Engineer: What is the target?

Analyst: A DUF6174 domain-containing protein from Cyanophyceae, possibly just one domain of it. The site spans two loops and the neighbouring strands, mixing hydrophobic and charged side chains.

Engineer: The target sequence is: MQRNKQLWAKQKISKYRYTLRRSCFCLPKSTEPVRIAVRNGKVTSMVAASNGQPVNREDFAKYDLIAKLFEIVEDAICASQQRFAIAKKAYRLSVTYHPTLGYPTKIDIDYNKQMADEEIFLTIENLQPLK

The starting 88-residue minibinder is: SNLEEREERYYIRKMKRILKYLERVEKKYPNLPKKQRKAIKKGILLAKKYLGLDKFNISESDRLAQYKPMLIILKKQIRIIRKYLKEN

Predicted structure:
């Protein structure tokens, strides 16, 4: 994980676009693939990948930056006791990384084997730097 | 390919079984607590989406790629619902 985080940081990509897919026990519209554009650490566009129509950005706020994806993985591996009282360790975690750019391409999490609505599956595709 | 077609038919059959089960539970137990009733309704909506019954704009390739995560999620929900019914 830390090796891939350093690889991503080394790219110094501050302007990029990617497609996010989420599978969860959530409303069906919330599993719709979205295309996200980021500039200098801020989301500048978020639309449905299928038709370019607006989506409710609040539904994707936890996943709308590559940096936030690394934070989710870090929290799932080890719930730090330093300052993050709300950090949540995962019961099951699987992560795949882009081999040359280092960002997560697939994140599969189950936070609790015995509780409903504790699962999330994320896919990050077609990340492209922007000018 | 024949392998992709067999996998798709397998996932569709599993999703249909999940939908049928959830619809039966919803009918048989109308007085479940609000939390369980909401979970059953959400599971029905998700199963219908991946069966193409509610006309969500999801490509066939995207459906196939998401079937496995969704089956894992829904099977867990069914296990939890069955445990609740057994204990109550």
């Amino acid at each position: 994980m830390q090796r891939n985080k350093q690889l991503w940081a080394k790219q110094k990509i501050s302007k990029y676009r990617y497609t996010l897919r989420r599978s969860c026990f959530c409303l069906p519209k919330s599993t719709e693939p979205v295309r996200i554009a980021v500039r200098n650490g801020k989301v500048t566009s978020m639309v449905a990948a299928s038709n370019g129509q607006p989506v409710n950005r609040e539904d994707f706020a936890k996943y709308d930056l590559i940096a936030k994806l690394f934070e989710i993985v870090e929290d799932a591996i080890c719930a730090s006791q330093q300052r993050f009282a709300i950090a949540k360790k995962a019961y099951r975690l699987s992560v795949t990384y882009h081999p040359t750019l280092g960002y997560p391409t697939k994140i599969d999490i189950d936070y609790n084997k015995q509780m409903a609505d504790e699962e999330i599956f994320l896919t990050i595709e077609n990340l492209q730097p922007l000018k | 390919s024949n392998l992709e077609e067999r996998e798709e038919r397998y996932y569709i059959r599993k999703m249909k079984r999940i939908l049928k089960y959830l619809e039966r539970v919803e009918k048989k137990y109308p007085n479940l607590p609000k939390k369980q009733r909401k979970a059953i309704k959400k599971g029905i909506l998700l199963a219908k989406k991946y069966l193409g019954l509610d006309k969500f704009n999801i490509s066939e390739s995207d459906r196939l790629a998401q079937y496995k995560p969704m089956l894992i999620i829904l099977k867990k929900q069914i296990r939890i619902i069955r445990k609740y019914l057994k204990e109550n």

Analyst: Nothing here has been made or tested; structures and binding outcomes alike are predictions.

Engineer: Binder Phe56, in a loop, rests on target Pro28. If we introduce F56V, should we expect improvement?

Analyst: Yes, a large one is predicted, so this variant becomes the template, the design to beat. Val56 makes no steady contact, but binder Tyr50 now packs on target Leu27 and Pro28 and hydrogen-bonds to the Cys26 backbone. Removing bulk may let helix 2 settle differently.

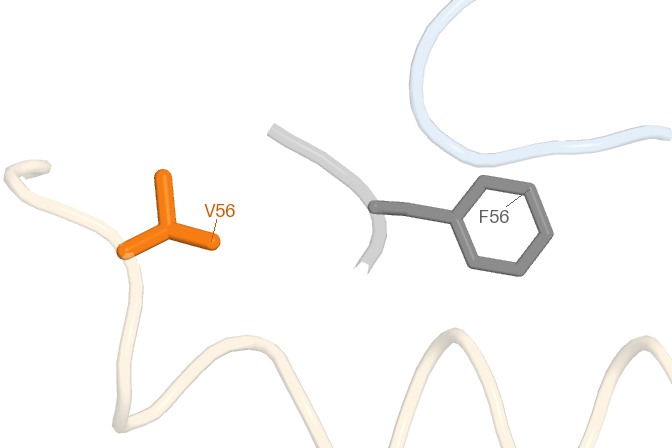
F56V, with the old binder laid onto the new pose and no target residue close enough to draw; close-ups show old side chains gray, new ones orange and target residues blue. Each close-up shows one of several predicted models, with close polar atoms joined by dashes; the text follows the consensus of the predictions, so the two can differ.

Engineer: Binder Lys42 contacts target Phe25 and Asp117, binder Leu46 covers target Phe25 through Leu27, and binder Asp62 pairs with target Arg21. How does K42R, L46F, D62E compare with the template?

Analyst: It falls far short in predicted affinity. The salt bridges survive, but Arg42 loses target Phe25 and Phe46 loses target Cys26. Larger side chains may fit this loop poorly, though no replacement is isolated.

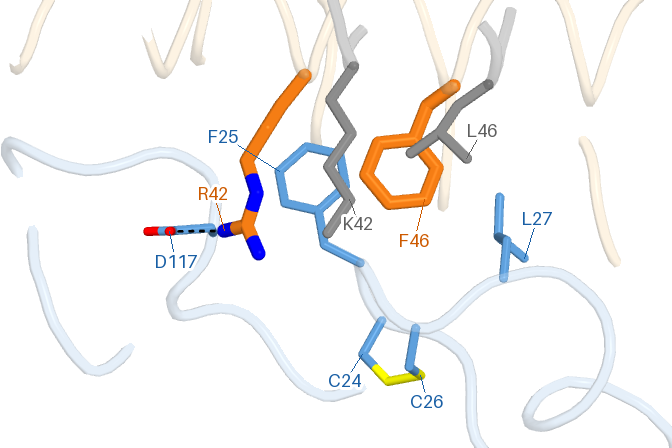
L46F and K42R beside target Phe25, Cys26, Leu27 and Asp117.

Engineer: Binder Lys76, in helix 3, forms salt bridges with target Asp110 and Glu119 and hydrogen-bonds to the Asn112 and Met115 backbone. Should I expect K76R to boost binding?

Analyst: No, expect a steep decline, with no reliable pose. The charge is unchanged, so the site probably suits lysine's compact tip better than arginine's broad, flat one.

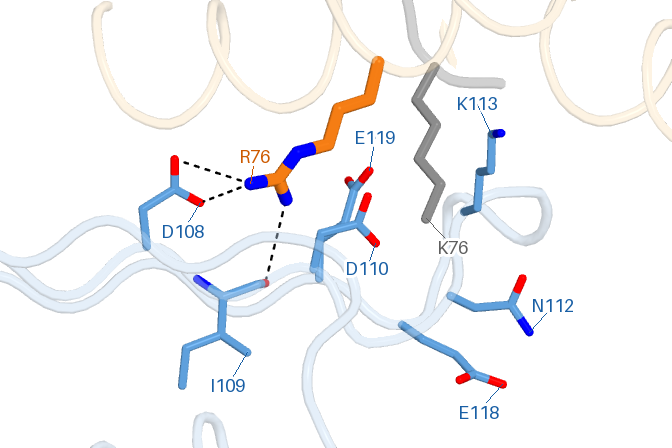
K76R with target Asp110, Asn112, Lys113 and Glu119.

Engineer: Binder Pro69 and Ile72 both lie on target Phe121, Pro69 also on Ser23, and binder Lys42 still holds target Phe25 and Asp117. Would K42F, P69W, I72S beat the template?

Analyst: Probably not; it is predicted to be far worse, and its placement is uncertain. Losing a charge, adding bulk and shrinking a hydrophobic side chain could each contribute.

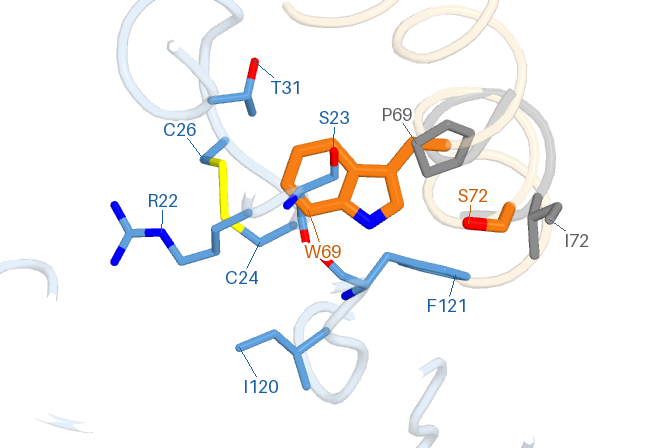
P69W and I72S, laid onto the earlier pose, near target Ser23 and Phe121.

Engineer: Binder Lys49 touches target Pro28, binder Tyr50 holds target Cys26 through Pro28, and binder Ile72 meets target Phe121. Should K49H, Y50M, I72Y improve things?

Analyst: Yes, improvement is expected, and this becomes the template. His49 stays on target Pro28, while Met50 has no lasting contact. Tyr72 spreads across target Arg92, Asp110, Glu119 and Phe121, hydrogen-bonding to Asp110. A ring with a polar tip plausibly suits that mixed surface, but the credit cannot be divided.

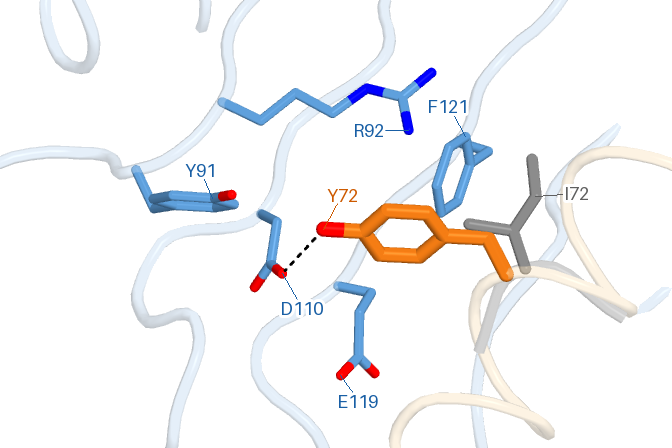
I72Y with target Arg92, Asp110, Glu119 and Phe121.

Engineer: Binder Asp54 grazes target Pro28, binder Met70 grazes target Ser23, Cys24 and Thr31, and Tyr72 has those new contacts. How does D54S, M70P, Y72I compare?

Analyst: Far below the template in the prediction, without a dependable pose. Isoleucine gives up the hydroxyl but worked at 72 earlier, so I suspect proline also distorts helix 3.

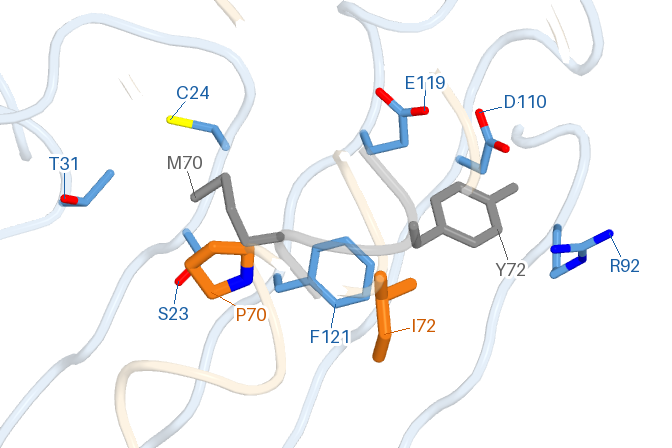
Y72I and M70P near target Ser23, Cys24, Asp110 and Phe121.

Engineer: Binder Leu74, in helix 3, packs against target Phe25. Should I expect a boost from L74F?

Analyst: No, expect a large decline. Phe74 hardly reaches target Phe25, and binder Ala39 loses that ring too. The bigger side chain seems to disturb the packing around it.

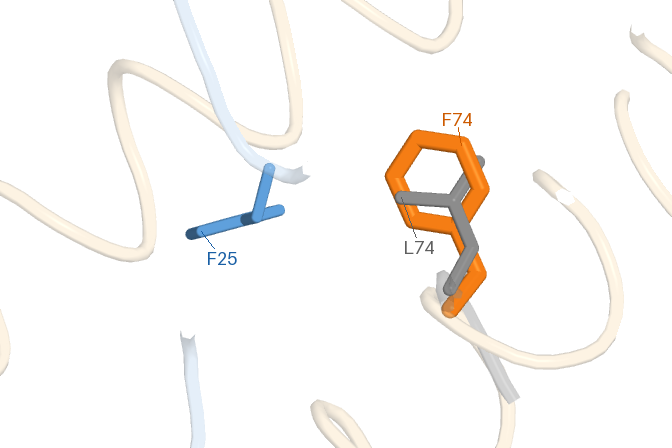
L74F beside target Phe25.

Engineer: Binder Gly43 brushes target Phe25, binder Leu46 covers target Phe25 and Pro28, and binder Met70 remains marginal. Would G43E, L46F, M70G beat the template?

Analyst: Probably not; the prediction is much worse. Glu43 meets target Phe25, but Phe46 and binder Leu45 lose target Pro28, and Gly70 makes no stable contact. A charge against a hydrophobic ring, crowding or a loosened helix could be responsible.

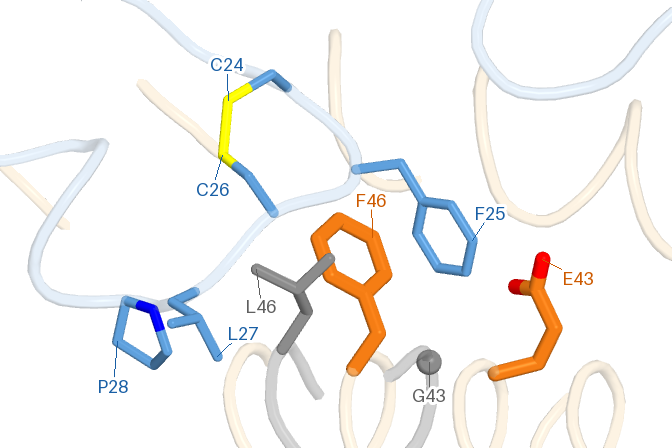
L46F and G43E beside target Cys24 through Pro28.

Engineer: Binder Ala39, Lys42 and Gln77 all touch target Phe25, Lys42 also Cys26. If we introduce A39F, K42R, Q77F, should we expect improvement?

Analyst: Yes, improvement is predicted, making this the template. Both phenylalanines pack on target Phe25 and Ala116. Arg42 hydrogen-bonds to the target's Phe25 backbone and pairs with its Asp117. Bridging the two loops may help, though the replacements act together.

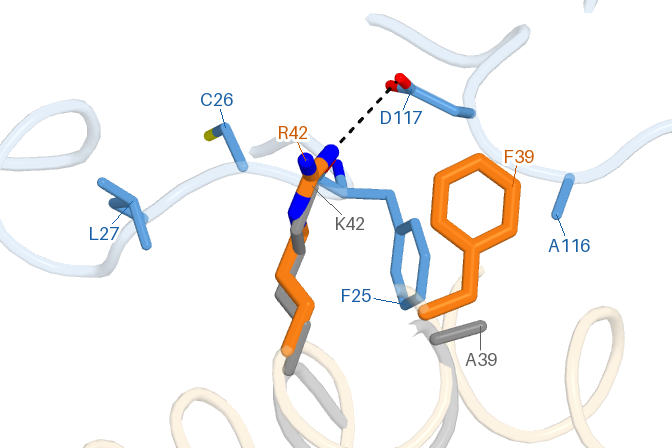
K42R and A39F with target Phe25, Cys26, Ala116 and Asp117.

Engineer: Binder Leu46 covers target Phe25, Cys26 and Pro28; binder Pro69, target Ser23 and Phe121; binder Ile80, target Gln114 through Ala116. How does L46W, P69I, I80D compare?

Analyst: Its predicted affinity is far lower. Trp46 reaches more of the target and Ile69 keeps the same partners, but Asp80 trades its packing for a hydrogen bond to the target's Ala116 backbone. Lost hydrophobic cover or a crowding tryptophan may outweigh the gains.

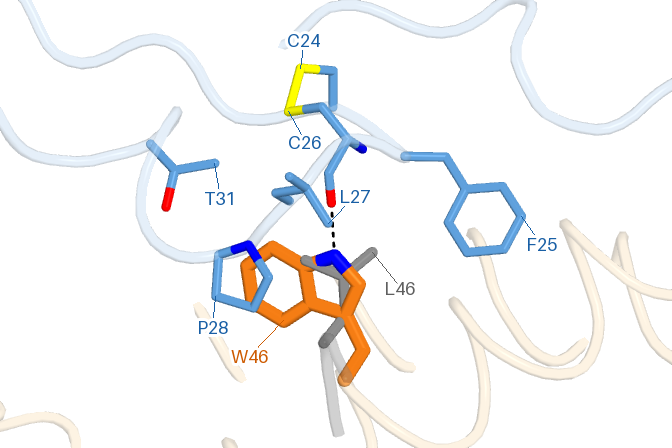
L46W with target Cys24 through Pro28 and Thr31.

Engineer: Binder Leu45 and His49 sit on target Pro28, and binder Lys76 retains its salt bridges and backbone bonds. Should L45Y, H49Y, K76L boost binding?

Analyst: No, expect a severe decline and no trustworthy pose. Leucine cannot make lysine's polar interactions, a likely cause, although the tyrosines may contribute.

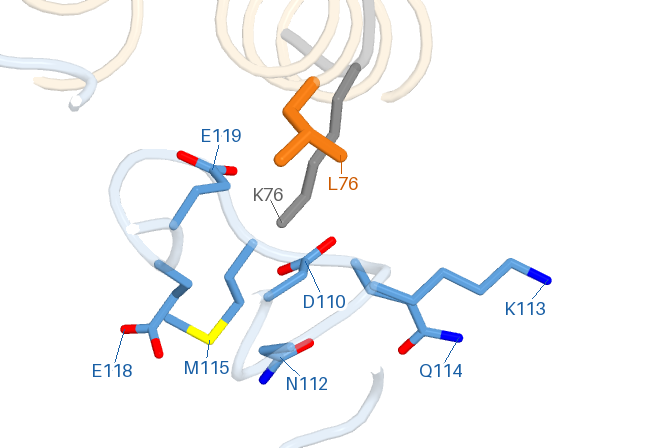
K76L, laid onto the earlier pose, near target Asp110, Asn112, Met115 and Glu119.

Engineer: Binder Phe39 covers target Phe25 and Ala116, binder Lys76 pairs with target Asp110 and Glu119, and binder Arg79 skims target Lys113. Would F39S, K76A, R79E beat the template?

Analyst: Probably not; it should fall far short, again with unresolved placement. Leaving the target's acidic pair without its lysine is my main suspect.

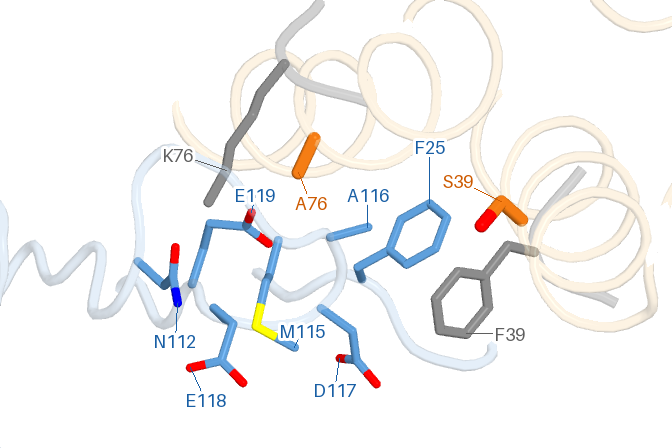
K76A and F39S, laid onto the earlier pose, near target Phe25, Ala116 and Glu119.

Engineer: With binder Lys76 between those same acids, should we expect improvement from K76E alone?

Analyst: No, a large decline is predicted. Glu76 loses the salt bridges and backbone bonds and sits close to target Glu119, where the like charges presumably repel.

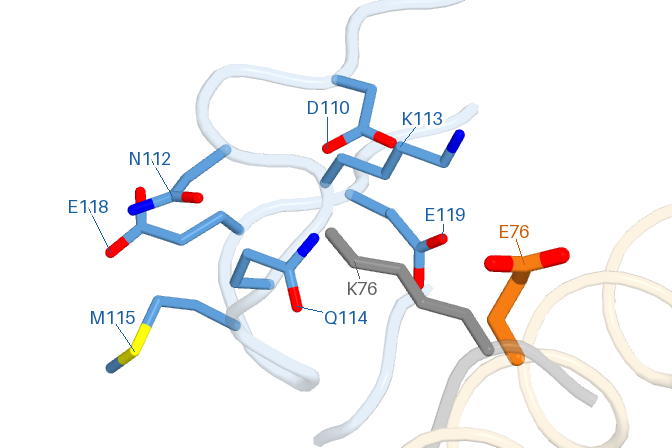
K76E with target Asp110, Asn112, Met115 and Glu119.

Engineer: Binder Phe39 lies against target Phe25 and Ala116. How does F39G compare?

Analyst: It closely matches the template in predicted affinity, so the template stays. Gly39 scarcely touches target Phe25, and binder Arg42 loses target Asp117 while gaining Leu27. Neither the ring at 39 nor that salt bridge appears essential.

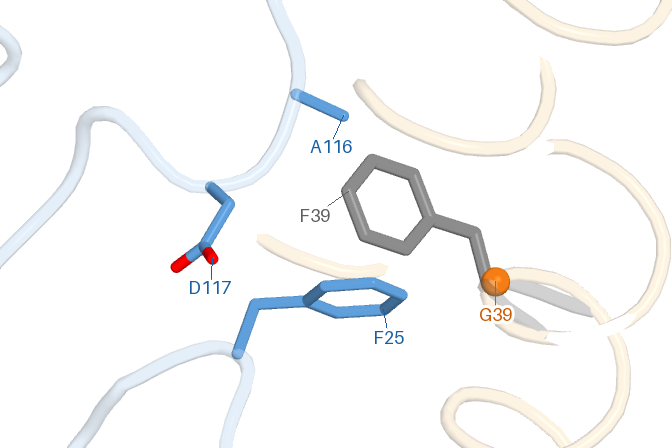
F39G near target Phe25, Ala116 and Asp117.

Engineer: Binder Leu46 packs on target Phe25, Cys26 and Pro28; binder Phe77 on target Phe25 and Ala116; binder Ile80 on target Gln114 through Ala116. Should I expect a boost from L46Q, F77I, I80K?

Analyst: No, expect a sharp decline. Gln46 hydrogen-bonds to the target's Cys26 backbone but leaves its Phe25, Ile77 loses target Ala116, and Lys80 makes only glancing contact. Thinner hydrophobic packing on both loops is the likely cost.

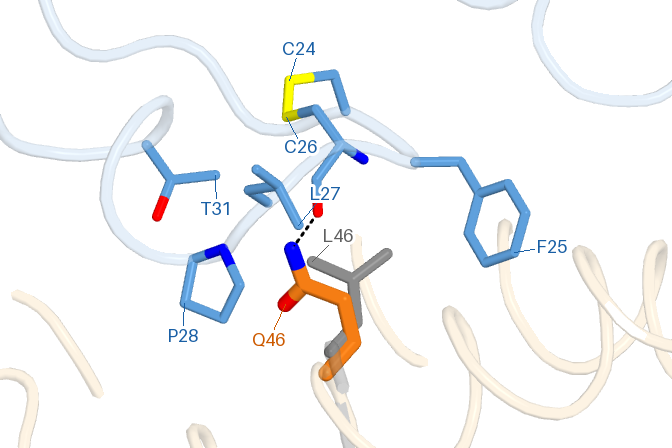
L46Q beside target Cys24 through Pro28 and Thr31.

Engineer: Binder Met70 now rests on target Ser23. Would M70Q beat the template?

Analyst: Probably not; they are predicted to be even, and the template stands. Gln70 only brushes target Ser23, Cys24 and Thr31, suggesting that methionine's packing adds little.

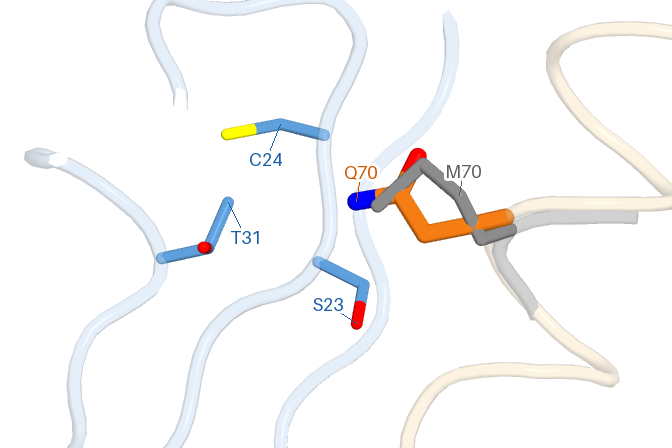
M70Q near target Ser23, Cys24 and Thr31.

Engineer: Binder His49 touches target Pro28, binder Leu74 and Phe77 flank target Phe25, and Phe77 also reaches Ala116. Should H49F, L74Q, F77Y improve things?

Analyst: No, expect a large decline, with no credible pose. Added polar groups may spoil the hydrophobic surroundings of target Phe25, but there are no dependable contacts to confirm that.

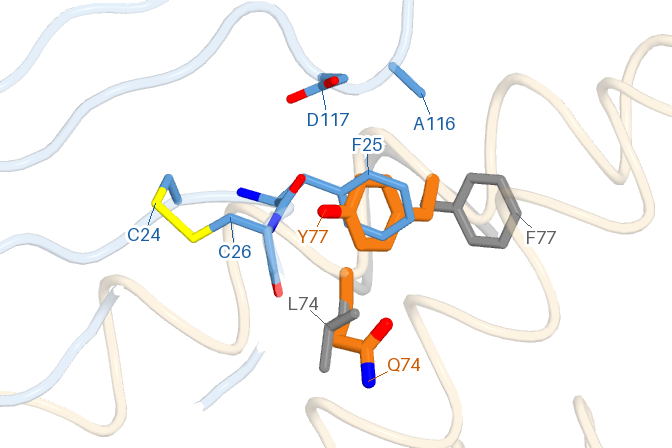
F77Y and L74Q, laid onto the earlier pose, near target Phe25 and Ala116.

Engineer: Which design is best overall?

Analyst: The one carrying A39F, K42R, K49H, Y50M, F56V, I72Y and Q77F. It is predicted to bind far better than the start, with a confidently modelled interface.

Its sequence is: SNLEEREERYYIRKMKRILKYLERVEKKYPNLPKKQRKFIKRGILLAKHMLGLDKVNISESDRLAQYKPMLYILKKFIRIIRKYLKEN

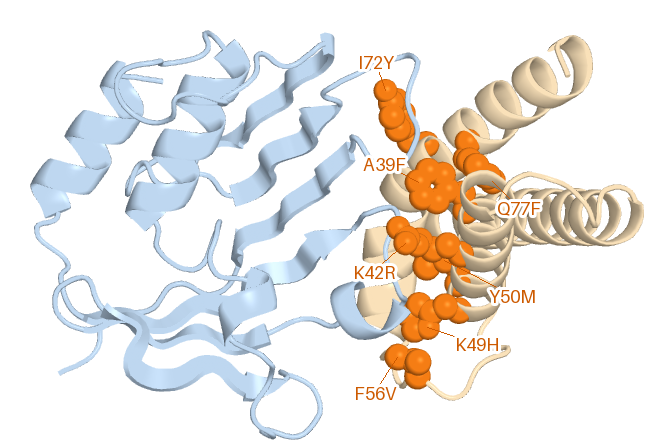
The final complex, with the target pale blue, the binder pale orange and side chains that differ from the start as orange spheres.

Engineer: What does this target want from a binder?

Analyst: The predictions favor lysine at binder position 76, facing target Asp110 and Glu119; even arginine fares badly. They favor hydrophobic packing around target Phe25 from binder Leu46, Ile73, Leu74 and Phe77, with binder Ile80 on the other loop, binder Tyr72 across target Asp110 and Phe121, and the smaller valine at binder 56. Support for 46, 72, 77 and 80 comes from combined replacements, and Ile73 is never varied.

Binder position 39 tolerates glycine, and 70 tolerates glutamine. The predictions argue against changing Lys76 or putting phenylalanine at 74 and, less directly, against aromatics at 46, charges at 80 and proline at 70.